Q: The target is an ictacalcin-like protein from Clupeocephala, or possibly one domain of it: MSLMSAMATLIKIFDDYAGKDGDASTLSNSEVKALLKKEFGAKCETASEKAQCDKMFADLDANGDGKVDFTEFVTLVAALTSLIKGSM

The starting binder is this nanobody: QVQLVESGGGVVQTGDSLMLSCTVSGHTYSIFAIGWFRQTPRKQREFVAAIISIIGLAIYGNSVKGRFTVSRDNAKNMVYLRMNSLKPEDTAVYFCAVLRRLSPYVKEPEEYDYWGQGTQVTVSS

Co-folded model of the target and the binder:
């Protein structure tokens, strides 16, 4: 496994989720939820869980335009990766 | 406004188990993590454990790993700290705290936005 391969995988994952709503350069609310559920095991099913997932999207959407770009996605990944490393 | 209420503290013997609870109310914002910290009189607050709300990832301080377990019940807006194999050095006031924003620094007390009043745990030798 190379670092370049890991980075290419991140890009591919983002692109795979972002391509579903016609704007392939950003993630919508539903695409972020799908990504969190599939890639991180997030639960967004009860009312409380949905509220937390919606709030996570809002926090990632730094400029408030209803979309999460690749830089914002990488910020999420970096934070979670750091936390996972700290849990080992 | 987020409010936090800890419960479950008390006096126990070395080797005992104890479970602390934290009730979180006033949800107007995203909660990224809920943490447990502890403090003795001459020391800074020590990180004990945290849970990352949306993914359920638990993170532990080195001194408690393998002995303590953090868990959550989202339906009841509660977070628990189960403490097994307690030692006299675990004696402290235990606080729960809420971190609202996405951050990798969940072990740092300065990152946390809201704090409970604390519950005393005393472990007799």
């Amino acid at each position: 496994m190379s670092l370049m391969s890991a980075m290419a995988t991140l890009i591919k994952i983002f692109d795979d989720y972002a391509g579903k709503d016609g704007d392939a350069s950003t993630l919508s609310n539903s695409e972020v939820k799908a990504l969190l559920k599939k890639e991180f095991g997030a639960k967004c099913e009860t009312a409380s869980e949905k509220a937390q997932c919606d709030k996570m999207f809002a926090d990632l959407d730094a400029n408030g335009d209803g979309k999460v770009d690749f830089t914002e996605f990488v910020t999420l990944v970096a934070a979670l990766t750091s936390l996972i490393k700290g849990s080992m | 406004q987020v409010q936090l209420v800890e419960s479950g503290g008390g006096v126990v013997q070395t080797g005992d188990s104890l479970m602390l609870s934290c009730t979180v109310s006033g949800h107007t914002y995203s909660i990224f993590a809920i943490g447990w910290f502890r403090q003795t009189p001459r020391k800074q607050r020590e990180f004990v454990a945290a849970i990352i709300s949306i993914i359920g990832l638990a993170i532990y301080g080195n001194s408690v790993k393998g002995r303590f377990t953090v868990s959550r019940d989202n339906a009841k807006n509660m977070v628990y700290l189960r403490m097994n194999s307690l030692k006299p050095e675990d004696t402290a006031v235990y606080f729960c705290a809420v971190l609202r924003r996405l951050s990798p620094y969940v072990k740092e007390p300065e990152e946390y936005d809201y704090w409970g009043q604390g519950t005393q745990v005393t472990v007799s030798s």

Where do they meet?

A: At a largely helical, hydrophobic site. Target M56 and L83 meet binder F32 in CDR1, an isoleucine-rich CDR2, and L102 and V106 in CDR3. Numbering runs sequentially along each chain, not by an antibody scheme. All structures and outcomes here are computed, not measured.

Q: With that nanobody as the baseline, what does I55->P/A58->N do?

A: The candidate scores below the baseline. Binder I55 rests against target F40, while binder A58 only grazes target S87. Proline may distort CDR2, but the new complex is too uncertain to show it.

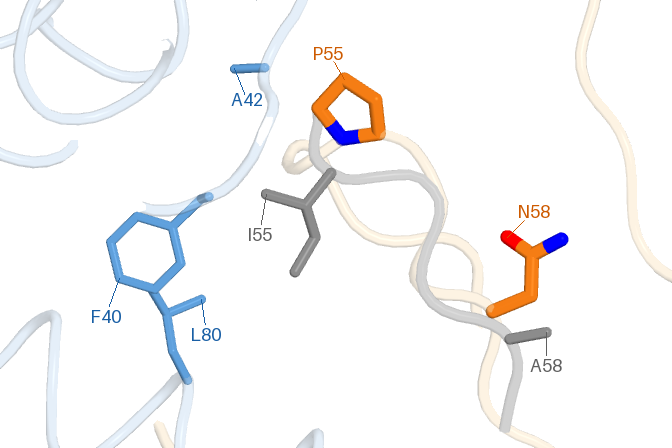
Binder I55->P/A58->N, with old side chains in gray, new ones in orange, and target F40, A42 and L80 in blue. Only one of the repeated predictions is pictured each time, with dashes for its possible hydrogen bonds; the text follows the consensus of the predictions, so the two can differ.

Q: And S53->T/L102->W?

A: It also scores below. Binder S53 skims target Q52, whereas binder L102 nestles among target M56, L76 and A79. Tryptophan may fit that hollow poorly, though no reliable arrangement emerges.

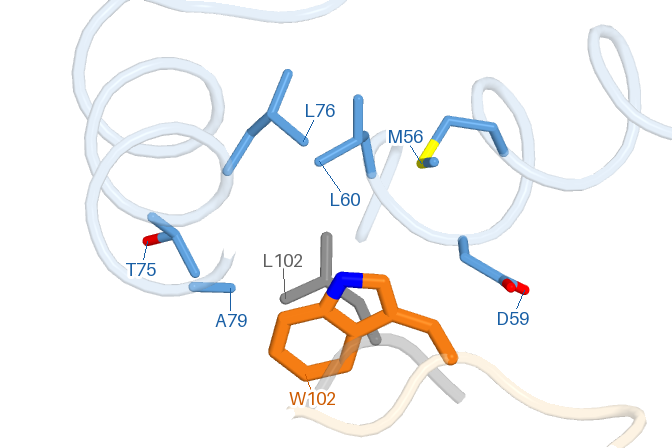
Binder L102->W beside target M56, D59, L60, L76 and A79.

Q: What about I55->T/S103->H?

A: This pair lands below the baseline. Threonine brings a hydroxyl to the position facing target F40, plausibly a poor trade for hydrocarbon. Binder S103 only brushes target L83, and neither replacement can be placed with confidence.

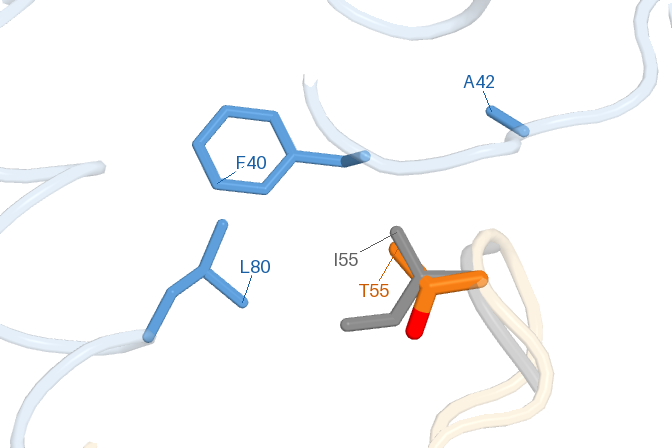
Binder I55->T with target F40, A42 and L80.

Q: How does Y29->D/I59->W fare?

A: It scores below. Binder Y29 lightly touches target K55, and binder I59 lies against target L83. The bulky indole might disturb that packing, but the candidate's geometry is unclear.

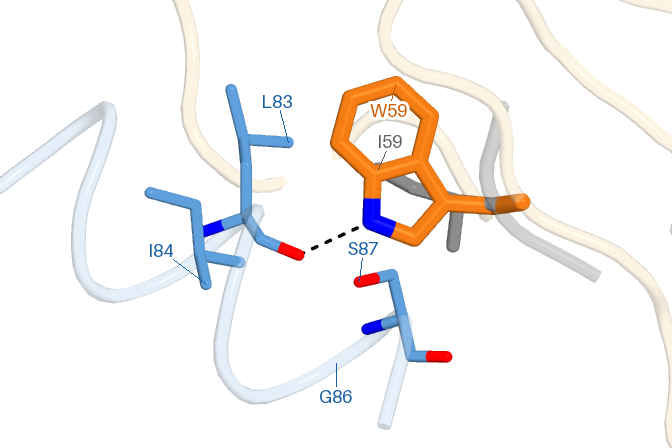
Binder I59->W near target L83, I84, G86 and S87.

Q: And Y29->S/S53->P?

A: That scores above and becomes the baseline. Binder S29 skims target A51 and Q52 as well as K55, binder P53 still grazes target Q52, and binder I59 gains packing with target S87. Proline may steady CDR2, though either replacement could be responsible.

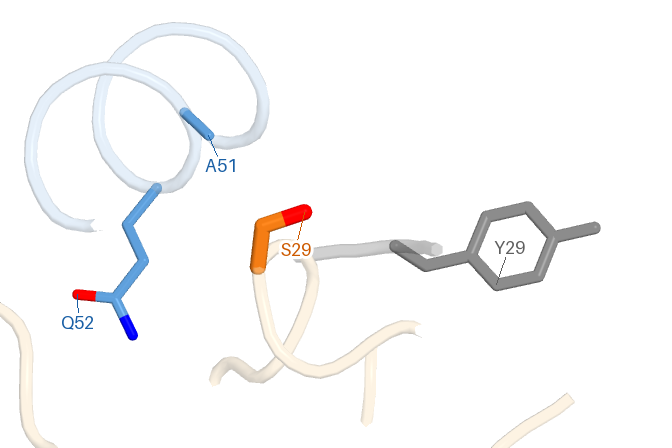
Binder Y29->S near target A51 and Q52, with the old binder overlaid on the new pose.

Q: What happens with S29->D/L102->K?

A: It falls far below the baseline. Besides its hydrophobic packing, binder L102 makes a backbone hydrogen bond to target D59. The candidate has no dependable structure, but burying a charged lysine in leucine's place would probably be costly.

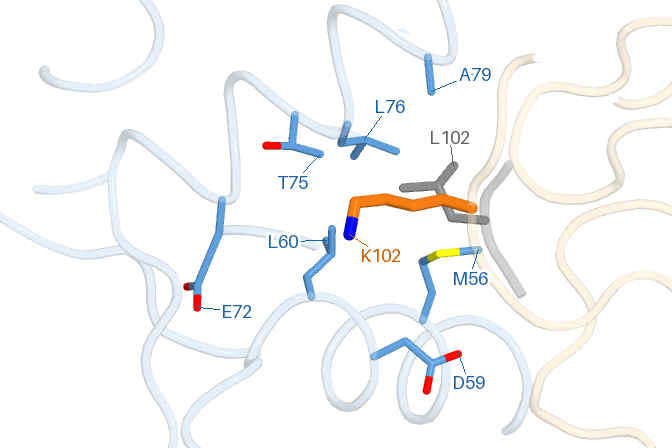
Binder L102->K with target M56, D59, E72, L76 and A79.

Q: And L57->I/P104->V?

A: The pair scores below. Binder residue 57 keeps target L83 and I84 but stops packing against S87, while binder V104 adds target S82 to A79. Binder I55 gains target L80, but binder L102 loses target L76, suggesting that modest shape changes shift the fit elsewhere.

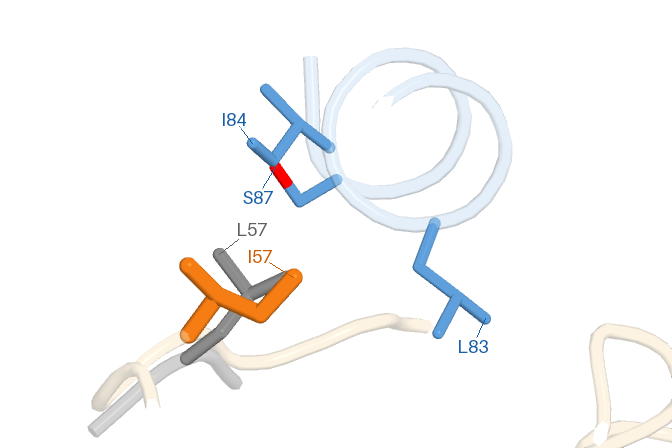
Binder L57->I beside target L83, I84 and S87.

Q: What does A58->Y/E110->G give?

A: It scores above, so both replacements carry forward. Binder residue 58 still only grazes target S87, residue 110 has no steady contact either way, and binder I52 loses its packing against target L83. These contacts do not explain the gain.

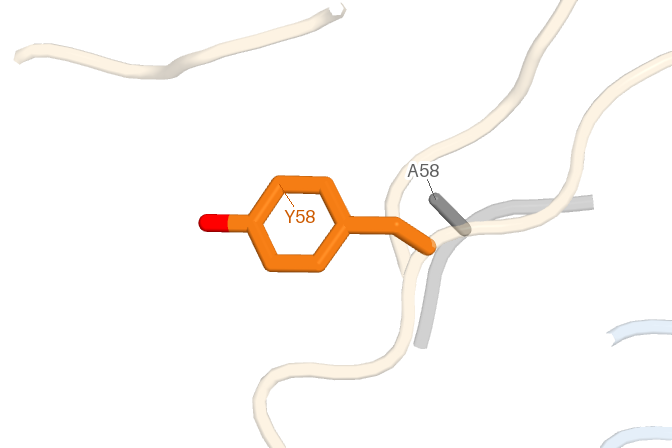
Binder A58->Y, with no target residue close enough to draw.

Q: How about R101->H/L102->V?

A: This candidate scores far below the new baseline. Binder V102 loses target M56 and the hydrogen bond to target D59, and merely brushes target L76 and A79. Valine seems too short here. Binder H101 also loses a light touch on target K55, while binder I52 regains target L83 and binder I59 loses target S87.

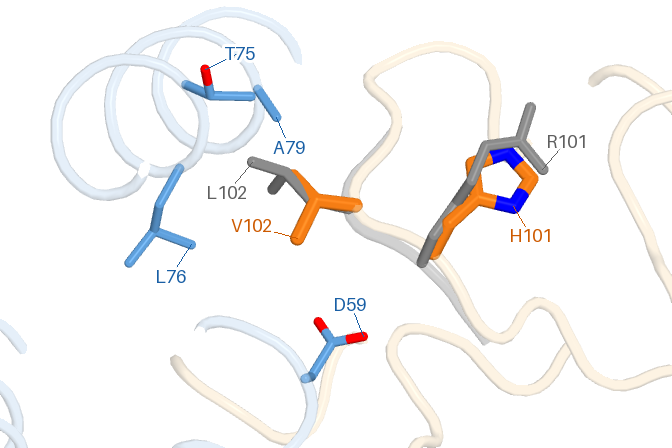
Binder R101->H/L102->V near target D59, T75, L76 and A79, with the old binder overlaid on the new pose.

Q: And L57->F/P104->V?

A: It comes in far below. Binder L57 lies across target L83, I84 and S87, and binder P104 against target A79; the new contacts are uncertain. P104->V accompanies a smaller drop with L57->I, so the aromatic ring is a suspect, although the baselines differ.

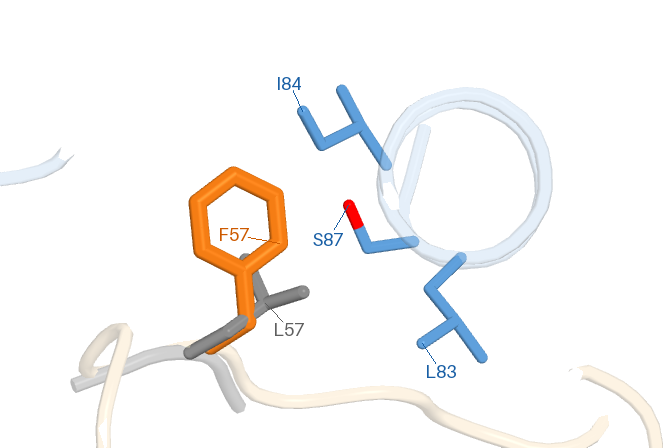
Binder L57->F with target L83, I84 and S87.

Q: What about S29->L/R101->I?

A: That too scores far below. Binder L29 loses serine's light contact with target A51 and Q52. Binder I101 still skims target D59 but lacks the positive charge that may suit this acidic neighbor. Elsewhere, binder I54 gains target A42 and binder L102 loses target L76.

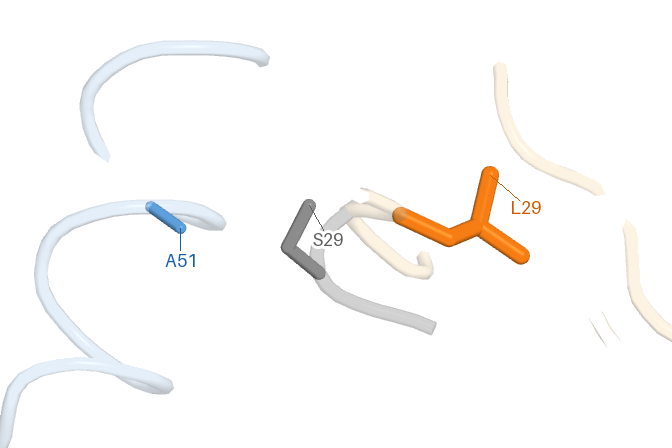
Binder S29->L near target A51.

Q: And S29->D/Y58->L?

A: It scores about level, and the baseline stays. Binder residue 29 still grazes target A51 and Q52, and binder residue 58 target S87. This tolerance points to lysine as the likelier problem in S29->D/L102->K.

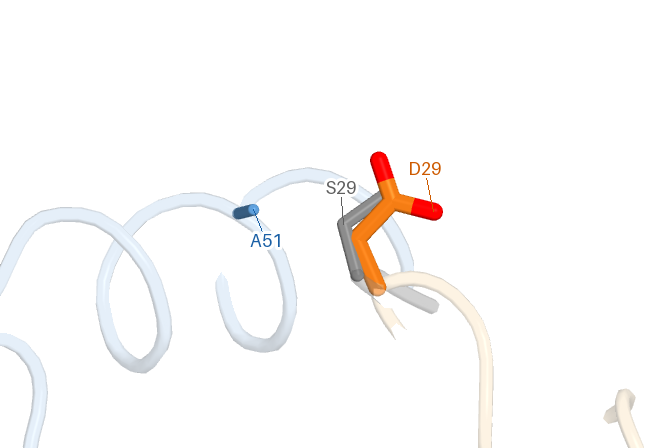
Binder S29->D near target A51.

Q: How does I31->Y/Y58->H compare?

A: Roughly even, so it is not kept. Binder residue 31 retains its hydrogen bond to target Q52, presumably because it uses the backbone, and binder H58 remains peripheral. Binder F32 gains target L80, binder I54 trades target M56 for A42 and Q52, and binder I59 loses target S87.

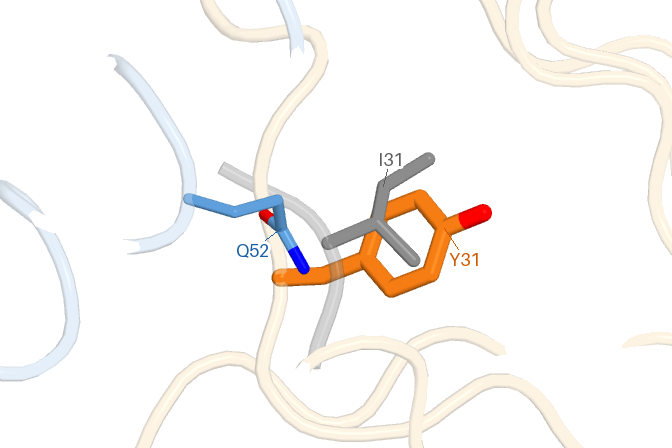
Binder I31->Y beside target Q52.

Q: And S29->F/I55->Y?

A: The candidate scores far below. In this baseline binder I55 only brushes target F40 and L80, whereas tyrosine presses against target A42, M56 and L80. Binder F29 stays marginal, and binder I59 shifts from target L83 to G86. The larger side chain may gain contacts at its neighbors' expense.

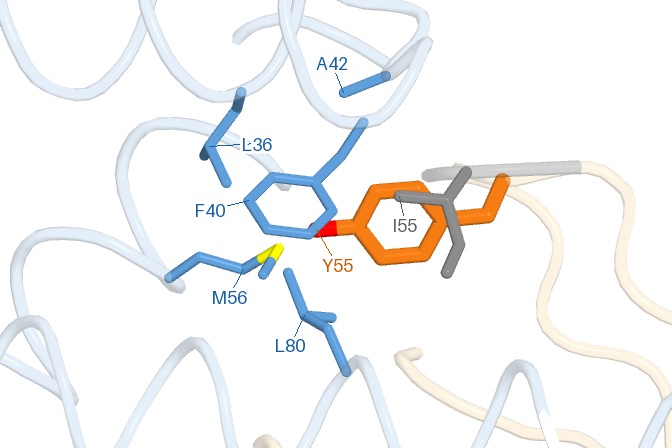
Binder I55->Y among target L36, F40, A42, M56 and L80.

Q: What does I54->P/L102->F do?

A: It scores below. Binder P54 keeps target M56 but exchanges C53 for Q52. Binder F102 retains leucine's contacts and adds packing with target D59, L60 and L80. Broader contact does not ensure a higher score, and either replacement could carry the cost.

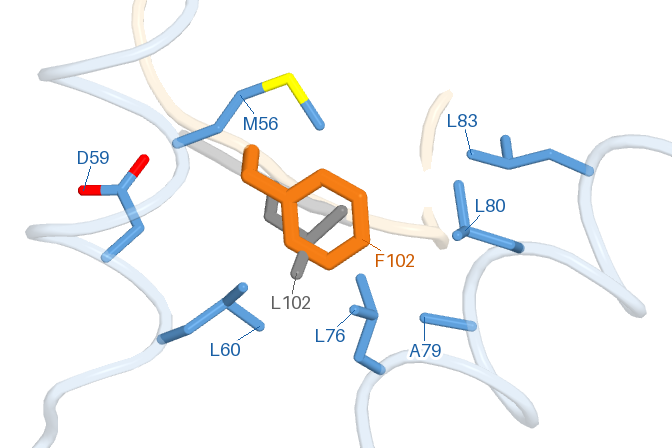
Binder L102->F among target M56, D59, L60, L76, A79 and L80.

Q: And S29->N/I55->V?

A: This one also sits below the baseline. Light touches become closer packing, for binder N29 against target A51 and binder V55 against target F40 and L80. Binder L57 loses target S87, but the contacts offer no clear explanation.

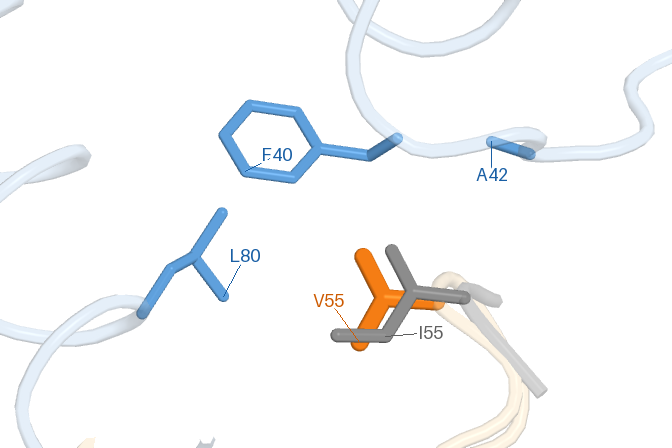
Binder I55->V with target F40, A42 and L80.

Q: What about S30->D/L99->R?

A: It scores above and becomes the baseline. Binder D30 touches target K55 more lightly than serine does, though their opposite charges may attract. Binder residue 99 has no steady contact before or after. Binder I52, I54 and I55 gain packing with target L83, Q52 and L80 respectively, while binder L102 loses its hydrogen bond. CDR2 may be better seated, but neither replacement can be singled out.

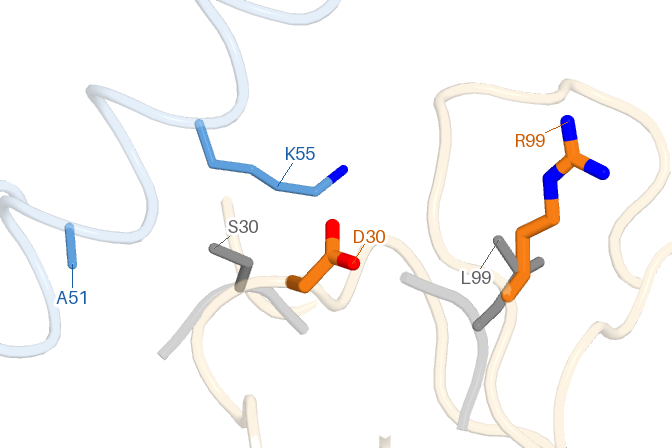
Binder S30->D/L99->R with target A51 and K55.

Q: And F32->Y/I55->W?

A: It drops far below that baseline. Binder W55 keeps target F40 and L80 and adds L36, A42 and L76, and new hydrogen bonds reach the backbone of target K43 and G86. However, binder Y32 loses target L83, and binder L57 loses target L83, I84 and S87. The added bulk plausibly levers CDR2 off that helix.

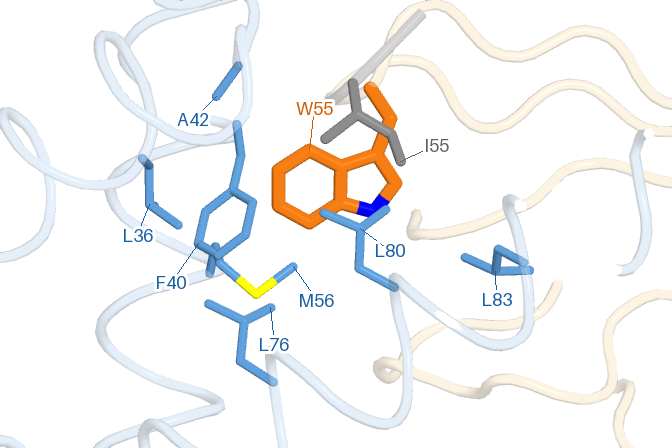
Binder I55->W among target L36, F40, A42, L76, L80 and L83.

Q: Which design is best overall?

A: The one carrying Y29->S/S30->D/S53->P/A58->Y/L99->R/E110->G, which scores far above the start and has a confidently predicted interface: QVQLVESGGGVVQTGDSLMLSCTVSGHTSDIFAIGWFRQTPRKQREFVAAIIPIIGLYIYGNSVKGRFTVSRDNAKNMVYLRMNSLKPEDTAVYFCAVRRRLSPYVKEPGEYDYWGQGTQVTVSS

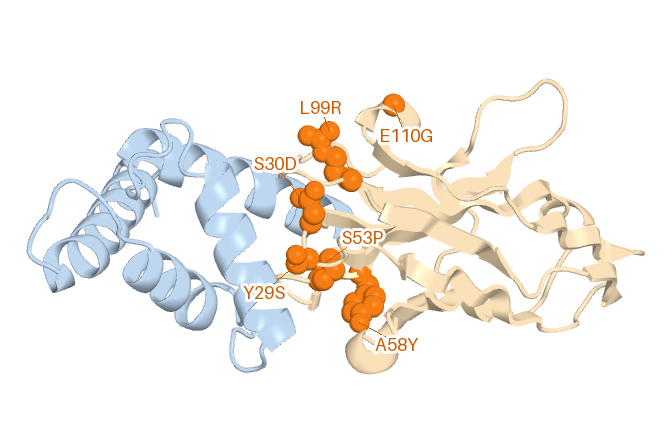
The final complex, with the target pale blue, the binder pale orange, and side chains that differ from the start as orange spheres.

Q: What does this target want from a binder?

A: The predictions favor a preserved hydrophobic core. Binder F32, I52, L57, I59 and V106 gather around target L83. Binder I54 covers target C53 and M56, and binder I55 meets target F40 and L80. Binder L102 fits among target M56, L76 and A79, with binder P104 alongside. Polar contacts complete the modelled interface: binder R101 forms a salt bridge with target D59, the backbone of binder R100 hydrogen-bonds to target K55, and binder K65 to the backbone of target M88.

They favor keeping the binder's isoleucine at 55, leucines at 57 and 102, phenylalanine at 32 and arginine at 101. They disfavor aromatic bulk at 55, 57, 59 and 102, and shorter or polar side chains at 55 and 102. Because the replacements come in pairs, these preferences are inferences. The predicted gains come from the rim and from positions without steady contact, including a small polar residue at binder position 29, proline at 53 and an acidic residue near target K55.